# Mutating a nanobody against a bacterial integrase core domain

The target is a bacterial integrase core domain protein: MHKLGLKGIRRNKRKYSSYKGTIGKIAPNLIHRDFFAPMPNMKWHTDITEFHLNGEKLYLSPILDGCGGDIVAYSISKHPDMDLVMTMLDKAFVKETALNNCTFHTDQGCQYQNPQYQRALKLQGITQSMSRKGNSMDDV

The starting nanobody, numbered sequentially rather than by an antibody scheme: QVQLQESGGGLVQPGGSLRLSCAASGTTSIFLLLGWYRQAPGKERELVASIFEDGLASYAESVEGRFTISRDNVKNTLYLQMNSLKPEDTAMYYCRDEIRGSWGQGTQVTVSS

Modelled complex:
Amino acid sequence: MHKLGLKGIRRNKRKYSSYKGTIGKIAPNLIHRDFFAPMPNMKWHTDITEFHLNGEKLYLSPILDGCGGDIVAYSISKHPDMDLVMTMLDKAFVKETALNNCTFHTDQGCQYQNPQYQRALKLQGITQSMSRKGNSMDDV
Amino acid sequence: QVQLQESGGGLVQPGGSLRLSCAASGTTSIFLLLGWYRQAPGKERELVASIFEDGLASYAESVEGRFTISRDNVKNTLYLQMNSLKPEDTAMYYCRDEIRGSWGQGTQVTVSS
């Protein structure tokens, strides 16, 4: 599950994972299953959700804020590629500034290991965090 | 905290109709993807229909053409119009915020003659 494990639940959507091995830098896990934040822009997390609409497969990449579960920004596309996640970041960075105390958590997907993504976070002062390989409890 | 509350379940005869509602609250942020699930006794919970914030919807094959999912973004309310109900539609029905993972408590639908 991109966001959580749903034991015993049958779904028309499923977690997408592009990770097939290590292809870039892996950030440490800084969240340790604690996604709560007392203020906005302290903890962000994202995951790619696959779903069906009108017979098409679509991918949704939202940023969730740990304070109140607010949606900071999102993108949607037919392809779970770099453009999906970079569009999400572009929308978020138009809206939010002063992100030097923000920790942004993901899985180890290849999009998040990509230097383009990591450079964009670094320029904003954002600290990257990643779940351990195969540990879905760290992903939400 | 996001809170979801279902209503509108009940007892209905085969061929009848019911309309379920789910009131969503607890955030000023948008609800991007909402879904209706159902769980019959002894079975796994299954997705019935989902709807994106712009109104685009998807349906399980077993309900397509009979059920209609809709939403009111002003009221933050999700609906399921269930027509031509069959005994196999008998289940506890739940709404879900698909992005945040929040569930409602469920409303019982029973289709029996």

All structures and binding effects here are computed predictions, untested by experiment.

## Design 1: S29D+I99Y

What is the net effect on binding when the starting nanobody, our first parent, receives S29D+I99Y?

Prediction: A large net loss. In the parent, Ser29 lies against target Asp70 and hydrogen-bonds to the Ile71 backbone, while binder Ile99 rests on target Leu60, Pro62 and Leu64. The variant cannot be placed reliably. Aspartate may repel Asp70, or tyrosine may crowd the nonpolar patch, but the two effects cannot be separated.

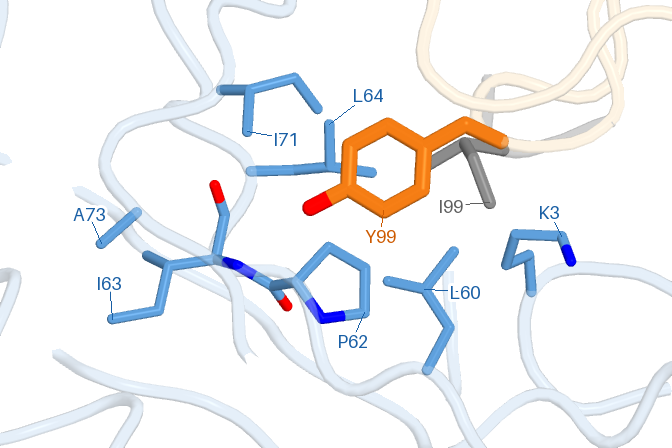
I99Y, overlaid on the parent's pose near target Leu60, Pro62 and Leu64, with the old side chain gray, the new one orange and target residues blue. In every panel, a dashed line is a polar contact in that particular model; the text goes by what most predictions agree on, which may be fewer bonds.

## Design 2: I30T+L56I

Would swapping the parent for the I30T+L56I variant improve our hit?

Prediction: No, a setback. Binder Ile30 and Leu56 sit against target Tyr74 and Leu53, respectively. After mutation the nanobody shifts, with Thr30 only grazing target Ile71 and Ile56 only grazing target Leu4. The lost packing probably outweighs any relief from separating two positive charges, binder Arg96 and target Arg11.

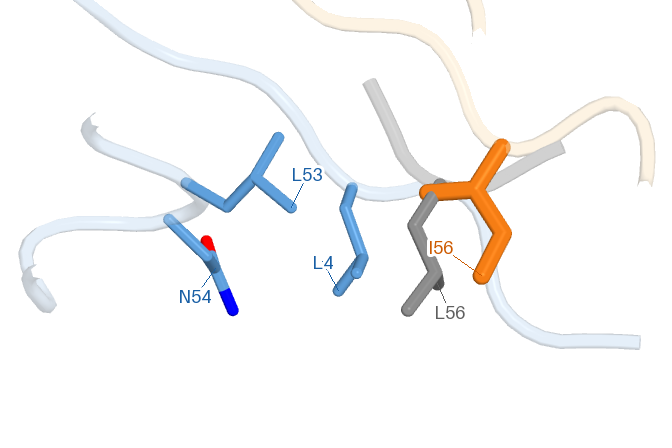
L56I beside target Leu4, Leu53 and Asn54.

## Design 3: S29L+L32Y

Is S29L+L32Y likely to hurt the interaction?

Prediction: Yes, badly. The parent's Ser29 bonds to the target backbone, and its Leu32 nestles among target Leu60, Ile71 and Tyr74. No dependable complex emerges for the variant. Leucine lacks serine's hydrogen-bonding hydroxyl, and tyrosine may be too bulky at position 32, so either could be responsible.

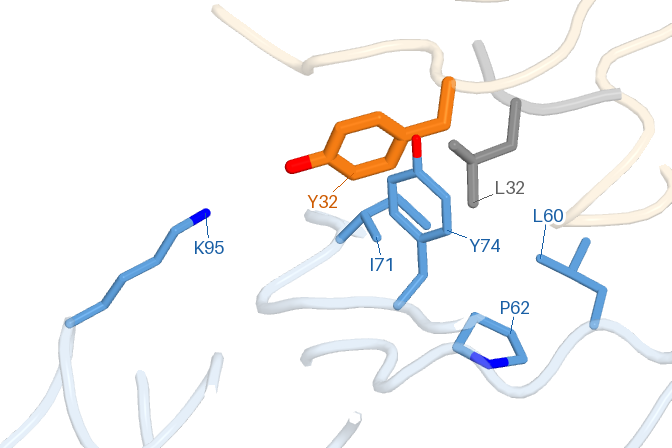
L32Y among target Leu60, Ile71 and Tyr74.

## Design 4: I30F

Does I30F cost us anything in binding?

Prediction: No, it gains binding, and this design becomes the parent. In CDR1, the first binding loop, position 30 trades target Tyr74 for Ile71 as the pose moves. Binder Gln1 and Thr27 now meet target Gly68, and Gln1 hydrogen-bonds to the Gly69 backbone. Binder Glu53 loses its bond to target Tyr74, while binder Arg96 leaves the like-charged target Arg11. The larger ring may help by reseating the nanobody against this glycine-rich loop.

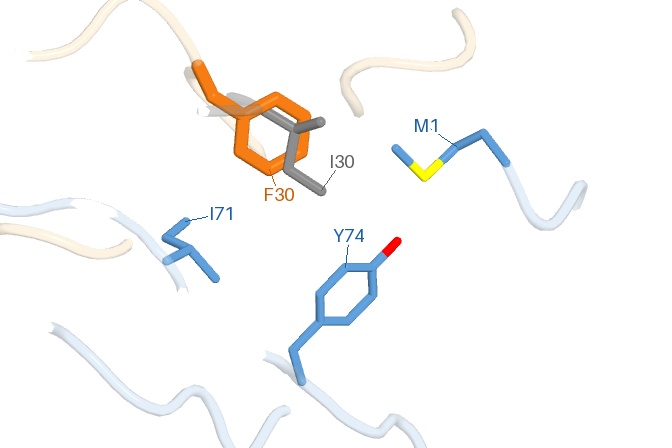
I30F with target Ile71 and Tyr74.

## Design 5: E98W+R100Y

Is the E98W+R100Y variant an improvement on the parent?

Prediction: No, a long step backward. In the parent's CDR3, Glu98 only brushes target Arg11 and Lys13, whereas Arg100 lies along target Leu64 and Ile71 and bonds to the Gly69 backbone. The variant's placement is uncertain. Two aromatic rings may sacrifice both that bond and a favorable charge near the target's basic residues.

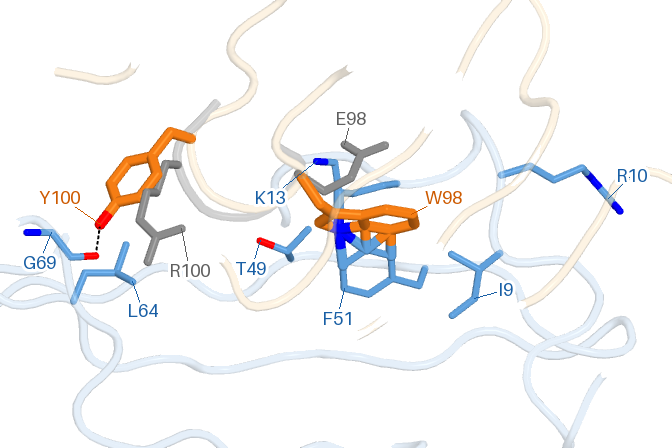
E98W+R100Y near target Lys13, Phe51, Leu64 and Gly69.

## Design 6: F30P+D54N

What is the net effect on binding of adding F30P+D54N?

Prediction: A large net loss. Proline keeps only a trace of binder Phe30's contact with target Ile71, and binder Asn54 loses aspartate's faint touch on target Met1 and His2. The pose shifts, restoring hydrogen bonds from binder Ser29 and Glu53 but removing the Gln1 and Thr27 contacts gained in design 4. That reversal suggests proline is the problem, although it is not tested alone.

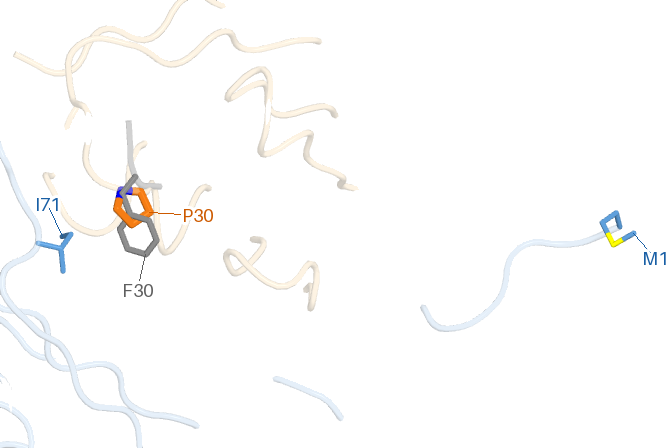
F30P beside target Met1 and Ile71.

## Design 7: L32E+F52L

Would trading the parent for L32E+F52L improve our hit?

Prediction: No, a severe setback. Binder Leu32 contacts target Leu60, Ile71 and Tyr74, and Phe52 in CDR2 contacts target Leu4, Phe51 and Ile76. The variant finds no convincing pose. Putting a charge in one nonpolar cluster and shrinking the side chain in another could each be costly.

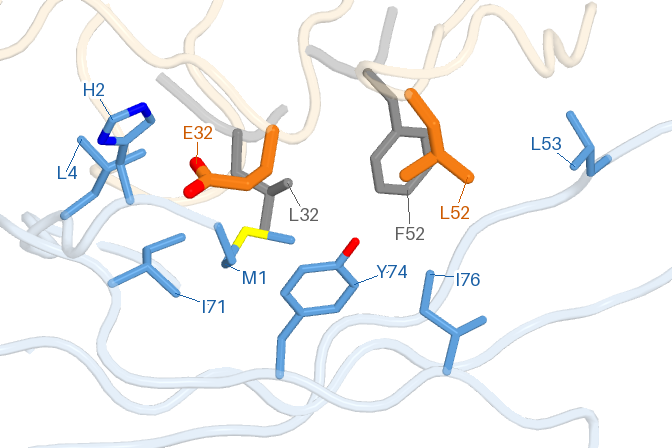
L32E+F52L with target Leu4, Ile71, Tyr74 and Ile76.

## Design 8: D54S+R100L

Should we expect D54S+R100L to hurt the interaction?

Prediction: Yes, greatly, and the bound arrangement becomes unclear. Binder Asp54 hardly reaches the target, so suspicion falls more on Arg100. Leucine could offer nonpolar surface to target Leu64 and Ile71, but its side chain cannot donate a hydrogen bond to the Gly69 backbone. A cost from D54S remains possible.

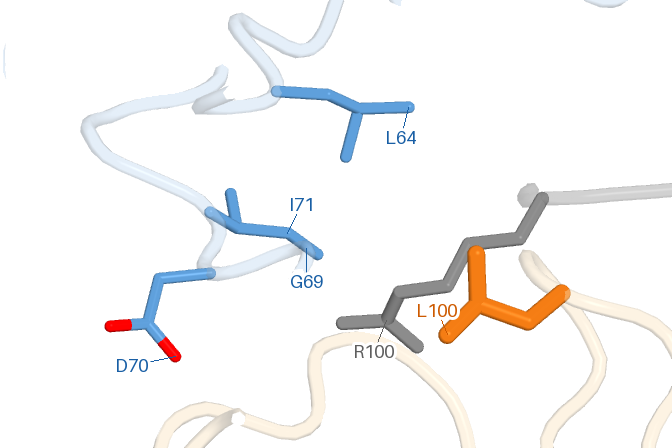
R100L near target Leu64, Gly69 and Ile71.

## Design 9: L32R

Does L32R cost us any binding?

Prediction: Yes, a great deal is lost. This single mutation replaces the leucine lying against target Leu60, Ile71 and Tyr74, and it is enough to leave no credible pose. Arginine is long and costly to strip of water, so the site probably needs a compact, nonpolar side chain.

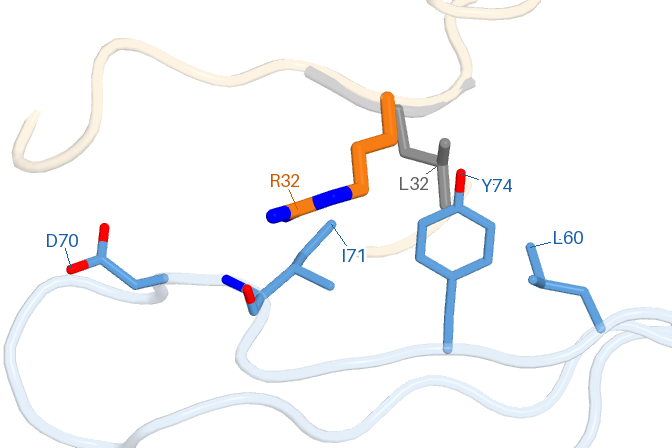
L32R, overlaid on the parent's pose, with target Leu60, Ile71 and Tyr74.

## Design 10: L33E+S50K

Does the L33E+S50K variant improve on the parent?

Prediction: No, a major step backward, with no trustworthy complex. Binder Leu33 only skims target Leu60, and binder Ser50 has no stable partner, so the old contacts do not explain the result. The new charges might disturb the nanobody's own loops.

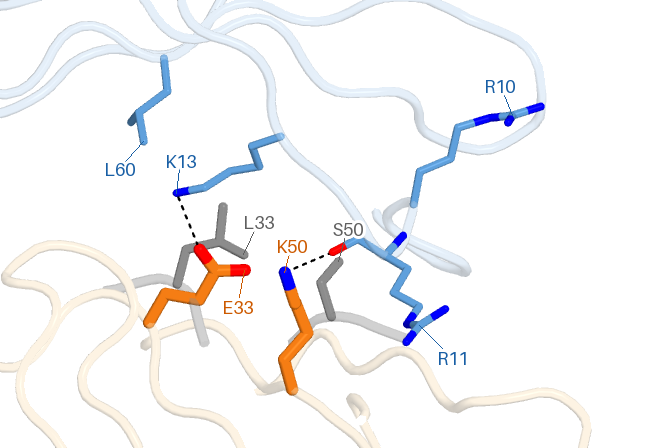
L33E+S50K with target Arg10, Arg11, Lys13 and Leu60.

## Design 11: F30Y+S58D

What is the net effect on binding when the parent takes on F30Y+S58D?

Prediction: A net gain, and both mutations carry forward. Binder Tyr30 keeps phenylalanine's contact with target Ile71. In CDR2, Ser58 bonds to the backbone of target His52, whereas Asp58 meets target Leu6 and Lys7 and bonds to the Gly8 backbone. The pose shifts, and binder Glu53 regains its bond to target Tyr74. An acid plausibly suits this lysine-bearing loop, but neither mutation can claim the gain alone.

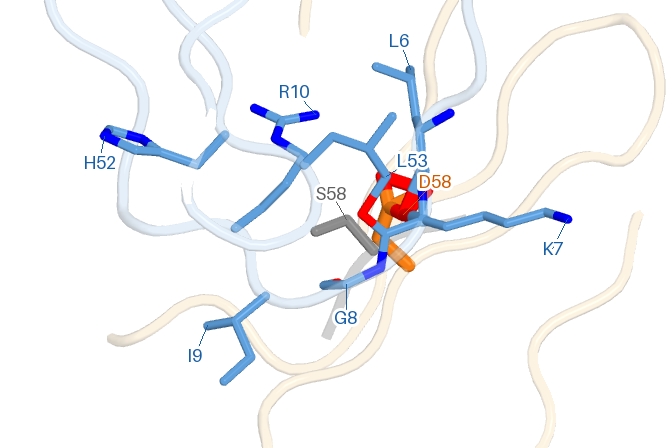
S58D with target Leu6, Lys7, Gly8 and His52.

## Design 12: L56I+I99V

Would replacing the parent with L56I+I99V improve our hit?

Prediction: Yes, an improvement, making this the new parent. Binder Leu56 only grazes target Leu4, Gly5 and Leu6, but Ile56 settles on target Leu53. The smaller Val99 keeps target Pro62 and Leu64 while releasing Leu60.

As the nanobody moves, its Ala57 forms a backbone-to-backbone hydrogen bond with target Asn54, its Asp58 switches to target His52 and the Gly55 backbone, and its Gln1 leaves target Phe36. A closer fit of CDR2 may explain the gain. L56I also appears in the setback of design 2, so the accompanying residues seem to matter.

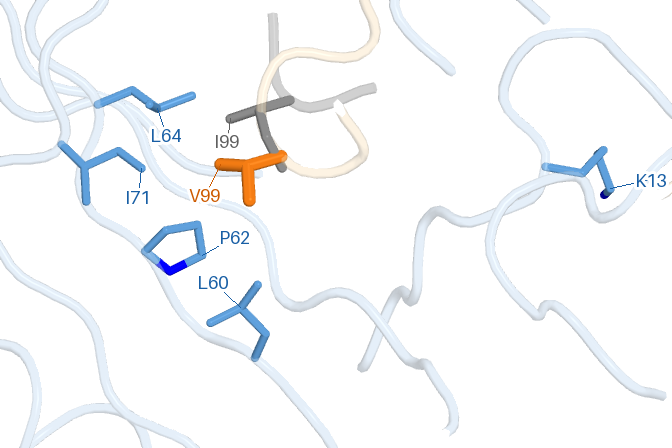
I99V beside target Leu60, Pro62 and Leu64.

## Design 13: L32Y+V99I

Is L32Y+V99I likely to harm the interaction?

Prediction: Yes, severely, leaving no well-defined pose. Binder Val99, on target Pro62 and Leu64, merely returns to a residue that earlier parents tolerate. Tyr32 is therefore the likelier cause, perhaps overfilling leucine's place among target Leu60, Ile71 and Tyr74.

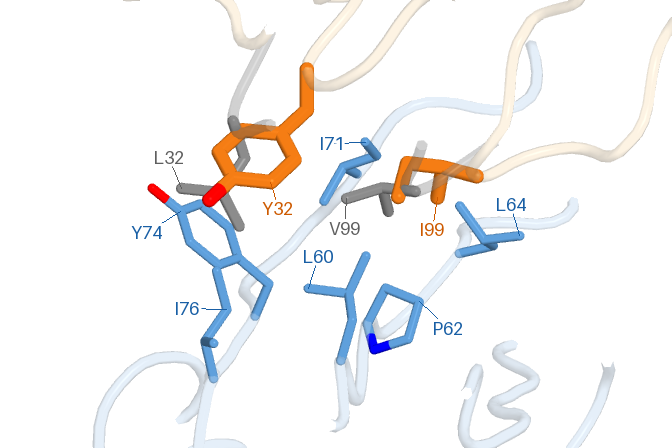
L32Y+V99I with target Leu60, Pro62, Leu64, Ile71 and Tyr74.

## Design 14: Y30H+L32N

Does Y30H+L32N cost us anything at the target?

Prediction: Yes, binding falls sharply. Both parent residues lean on target Ile71, and Leu32 also reaches target Leu60 and Tyr74. The variant's contacts cannot be assigned with confidence, but histidine and asparagine are more polar and probably cover this oily surface poorly.

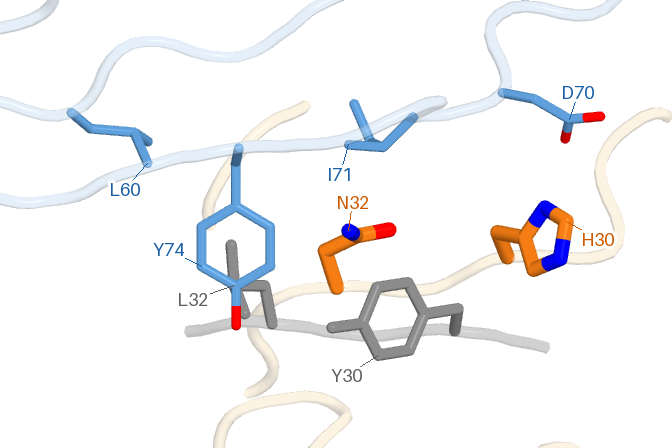
Y30H+L32N near target Leu60, Ile71 and Tyr74.

## Design 15: T28L+E98W

Would you expect T28L+E98W to be an improvement on the parent?

Prediction: No, a big step backward. Binder Thr28 only brushes the target's Gly68 to Asp70 stretch, but Glu98 in this parent forms a salt bridge with target Arg14. The variant has no reliable placement. Losing that charge pair to a bulky, neutral tryptophan is a plausible cause, though Leu28 may contribute.

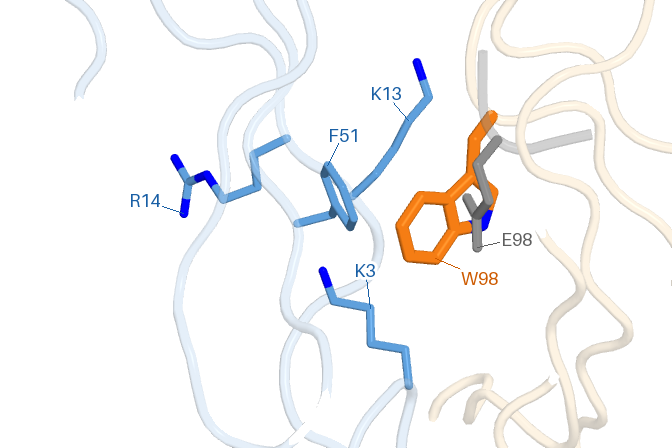
E98W with target Lys13, Arg14 and Phe51.

## Design 16: I56W+R100N

What net change in binding follows from I56W+R100N?

Prediction: A large net loss, without a convincing complex. Tryptophan may be too big for binder Ile56's seat on target Leu53. Asparagine may be too short to replace binder Arg100, which spans target Leu64 and Ile71 and reaches the Gly69 backbone.

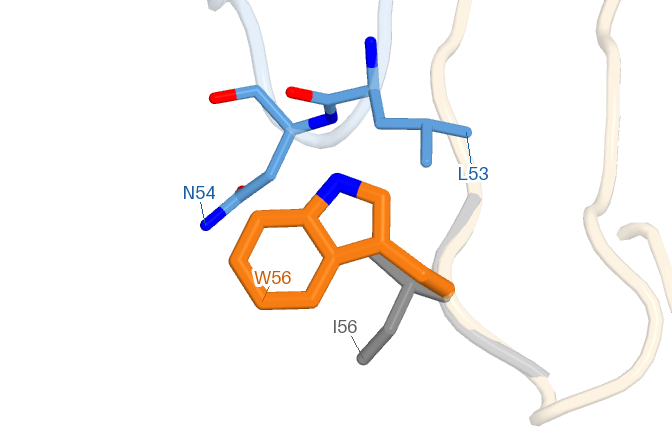
I56W, overlaid on the parent's pose, beside target Leu53 and Asn54.

## Design 17: V99I

Would swapping the parent for the V99I variant improve our hit?

Prediction: No, it's a lateral change, and the parent stays. Binder Ile99 adds target Leu60 to valine's contacts with Pro62 and Leu64, with no evident benefit. Since the two residues seem interchangeable here, L56I probably drives the gain in design 12, and L32Y the loss in design 13.

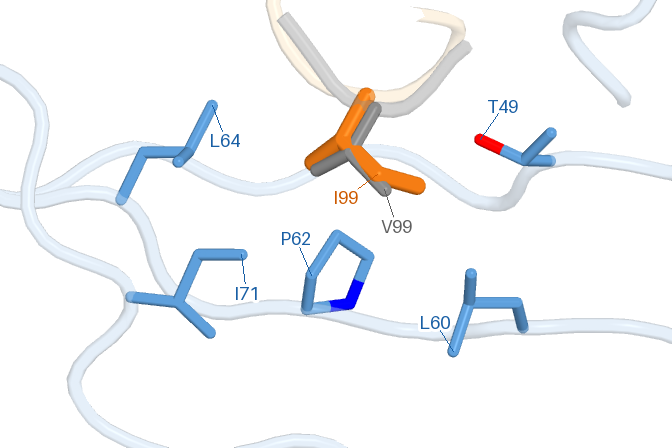
V99I against target Leu60, Pro62 and Leu64.

## Design 18: L33P+I56F

Is L33P+I56F likely to hurt the interaction?

Prediction: Yes, badly. In the parent, Leu33 rests on target Phe51 and Ile56 on target Leu53, while the variant's position is unresolved. Proline may distort the end of CDR1, and phenylalanine may fit poorly where isoleucine sits.

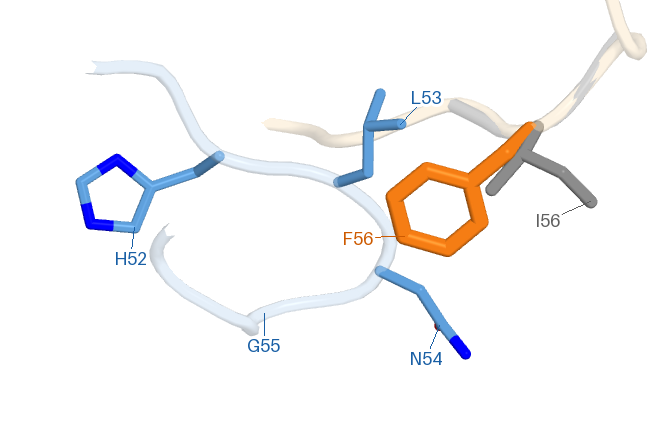
I56F near target His52, Leu53, Asn54 and Gly55.

## What the target wants

The best overall is design 12, which carries I30Y+L56I+S58D+I99V and is predicted to bind far better than the start, with a confidently modeled interface.

Its sequence is: QVQLQESGGGLVQPGGSLRLSCAASGTTSYFLLLGWYRQAPGKERELVASIFEDGIADYAESVEGRFTISRDNVKNTLYLQMNSLKPEDTAMYYCRDEVRGSWGQGTQVTVSS

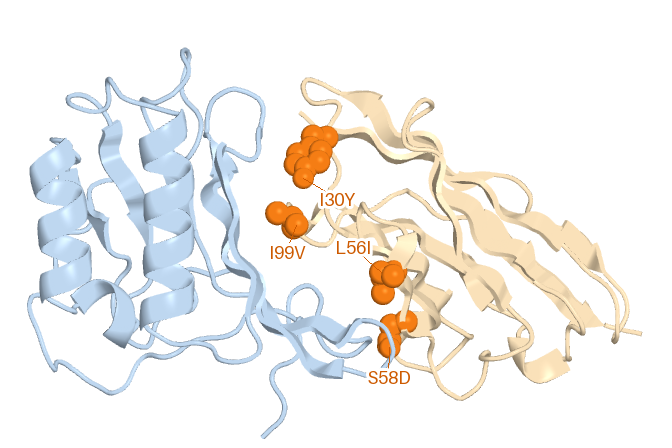
The final complex, with the target pale blue, the binder pale orange and side chains that differ from the start as orange spheres.

The predictions favor a binder that covers the target's nonpolar surface with closely fitting side chains. Binder Leu32, against target Leu60, Ile71 and Tyr74, is the clearest case: every design that makes it charged, polar or aromatic fares far worse. They also favor an aromatic ring at binder position 30 on target Ile71, isoleucine at 56 on target Leu53, and valine or isoleucine at 99 on target Pro62 and Leu64. Binder Leu33 and Phe52 extend this cover to target Phe51 and Ile76.

Around that core, the favored design pairs binder Glu98 with target Arg14, and hydrogen-bonds binder Glu53 to target Tyr74 and binder Asp58 and Arg100 to the target backbone. The predictions argue against charges in the nonpolar patch, proline in CDR1, large rings at 56, 98 or 99, and replacing Arg100. Most of these warnings come from paired mutations, so they are less certain than the case for keeping Leu32.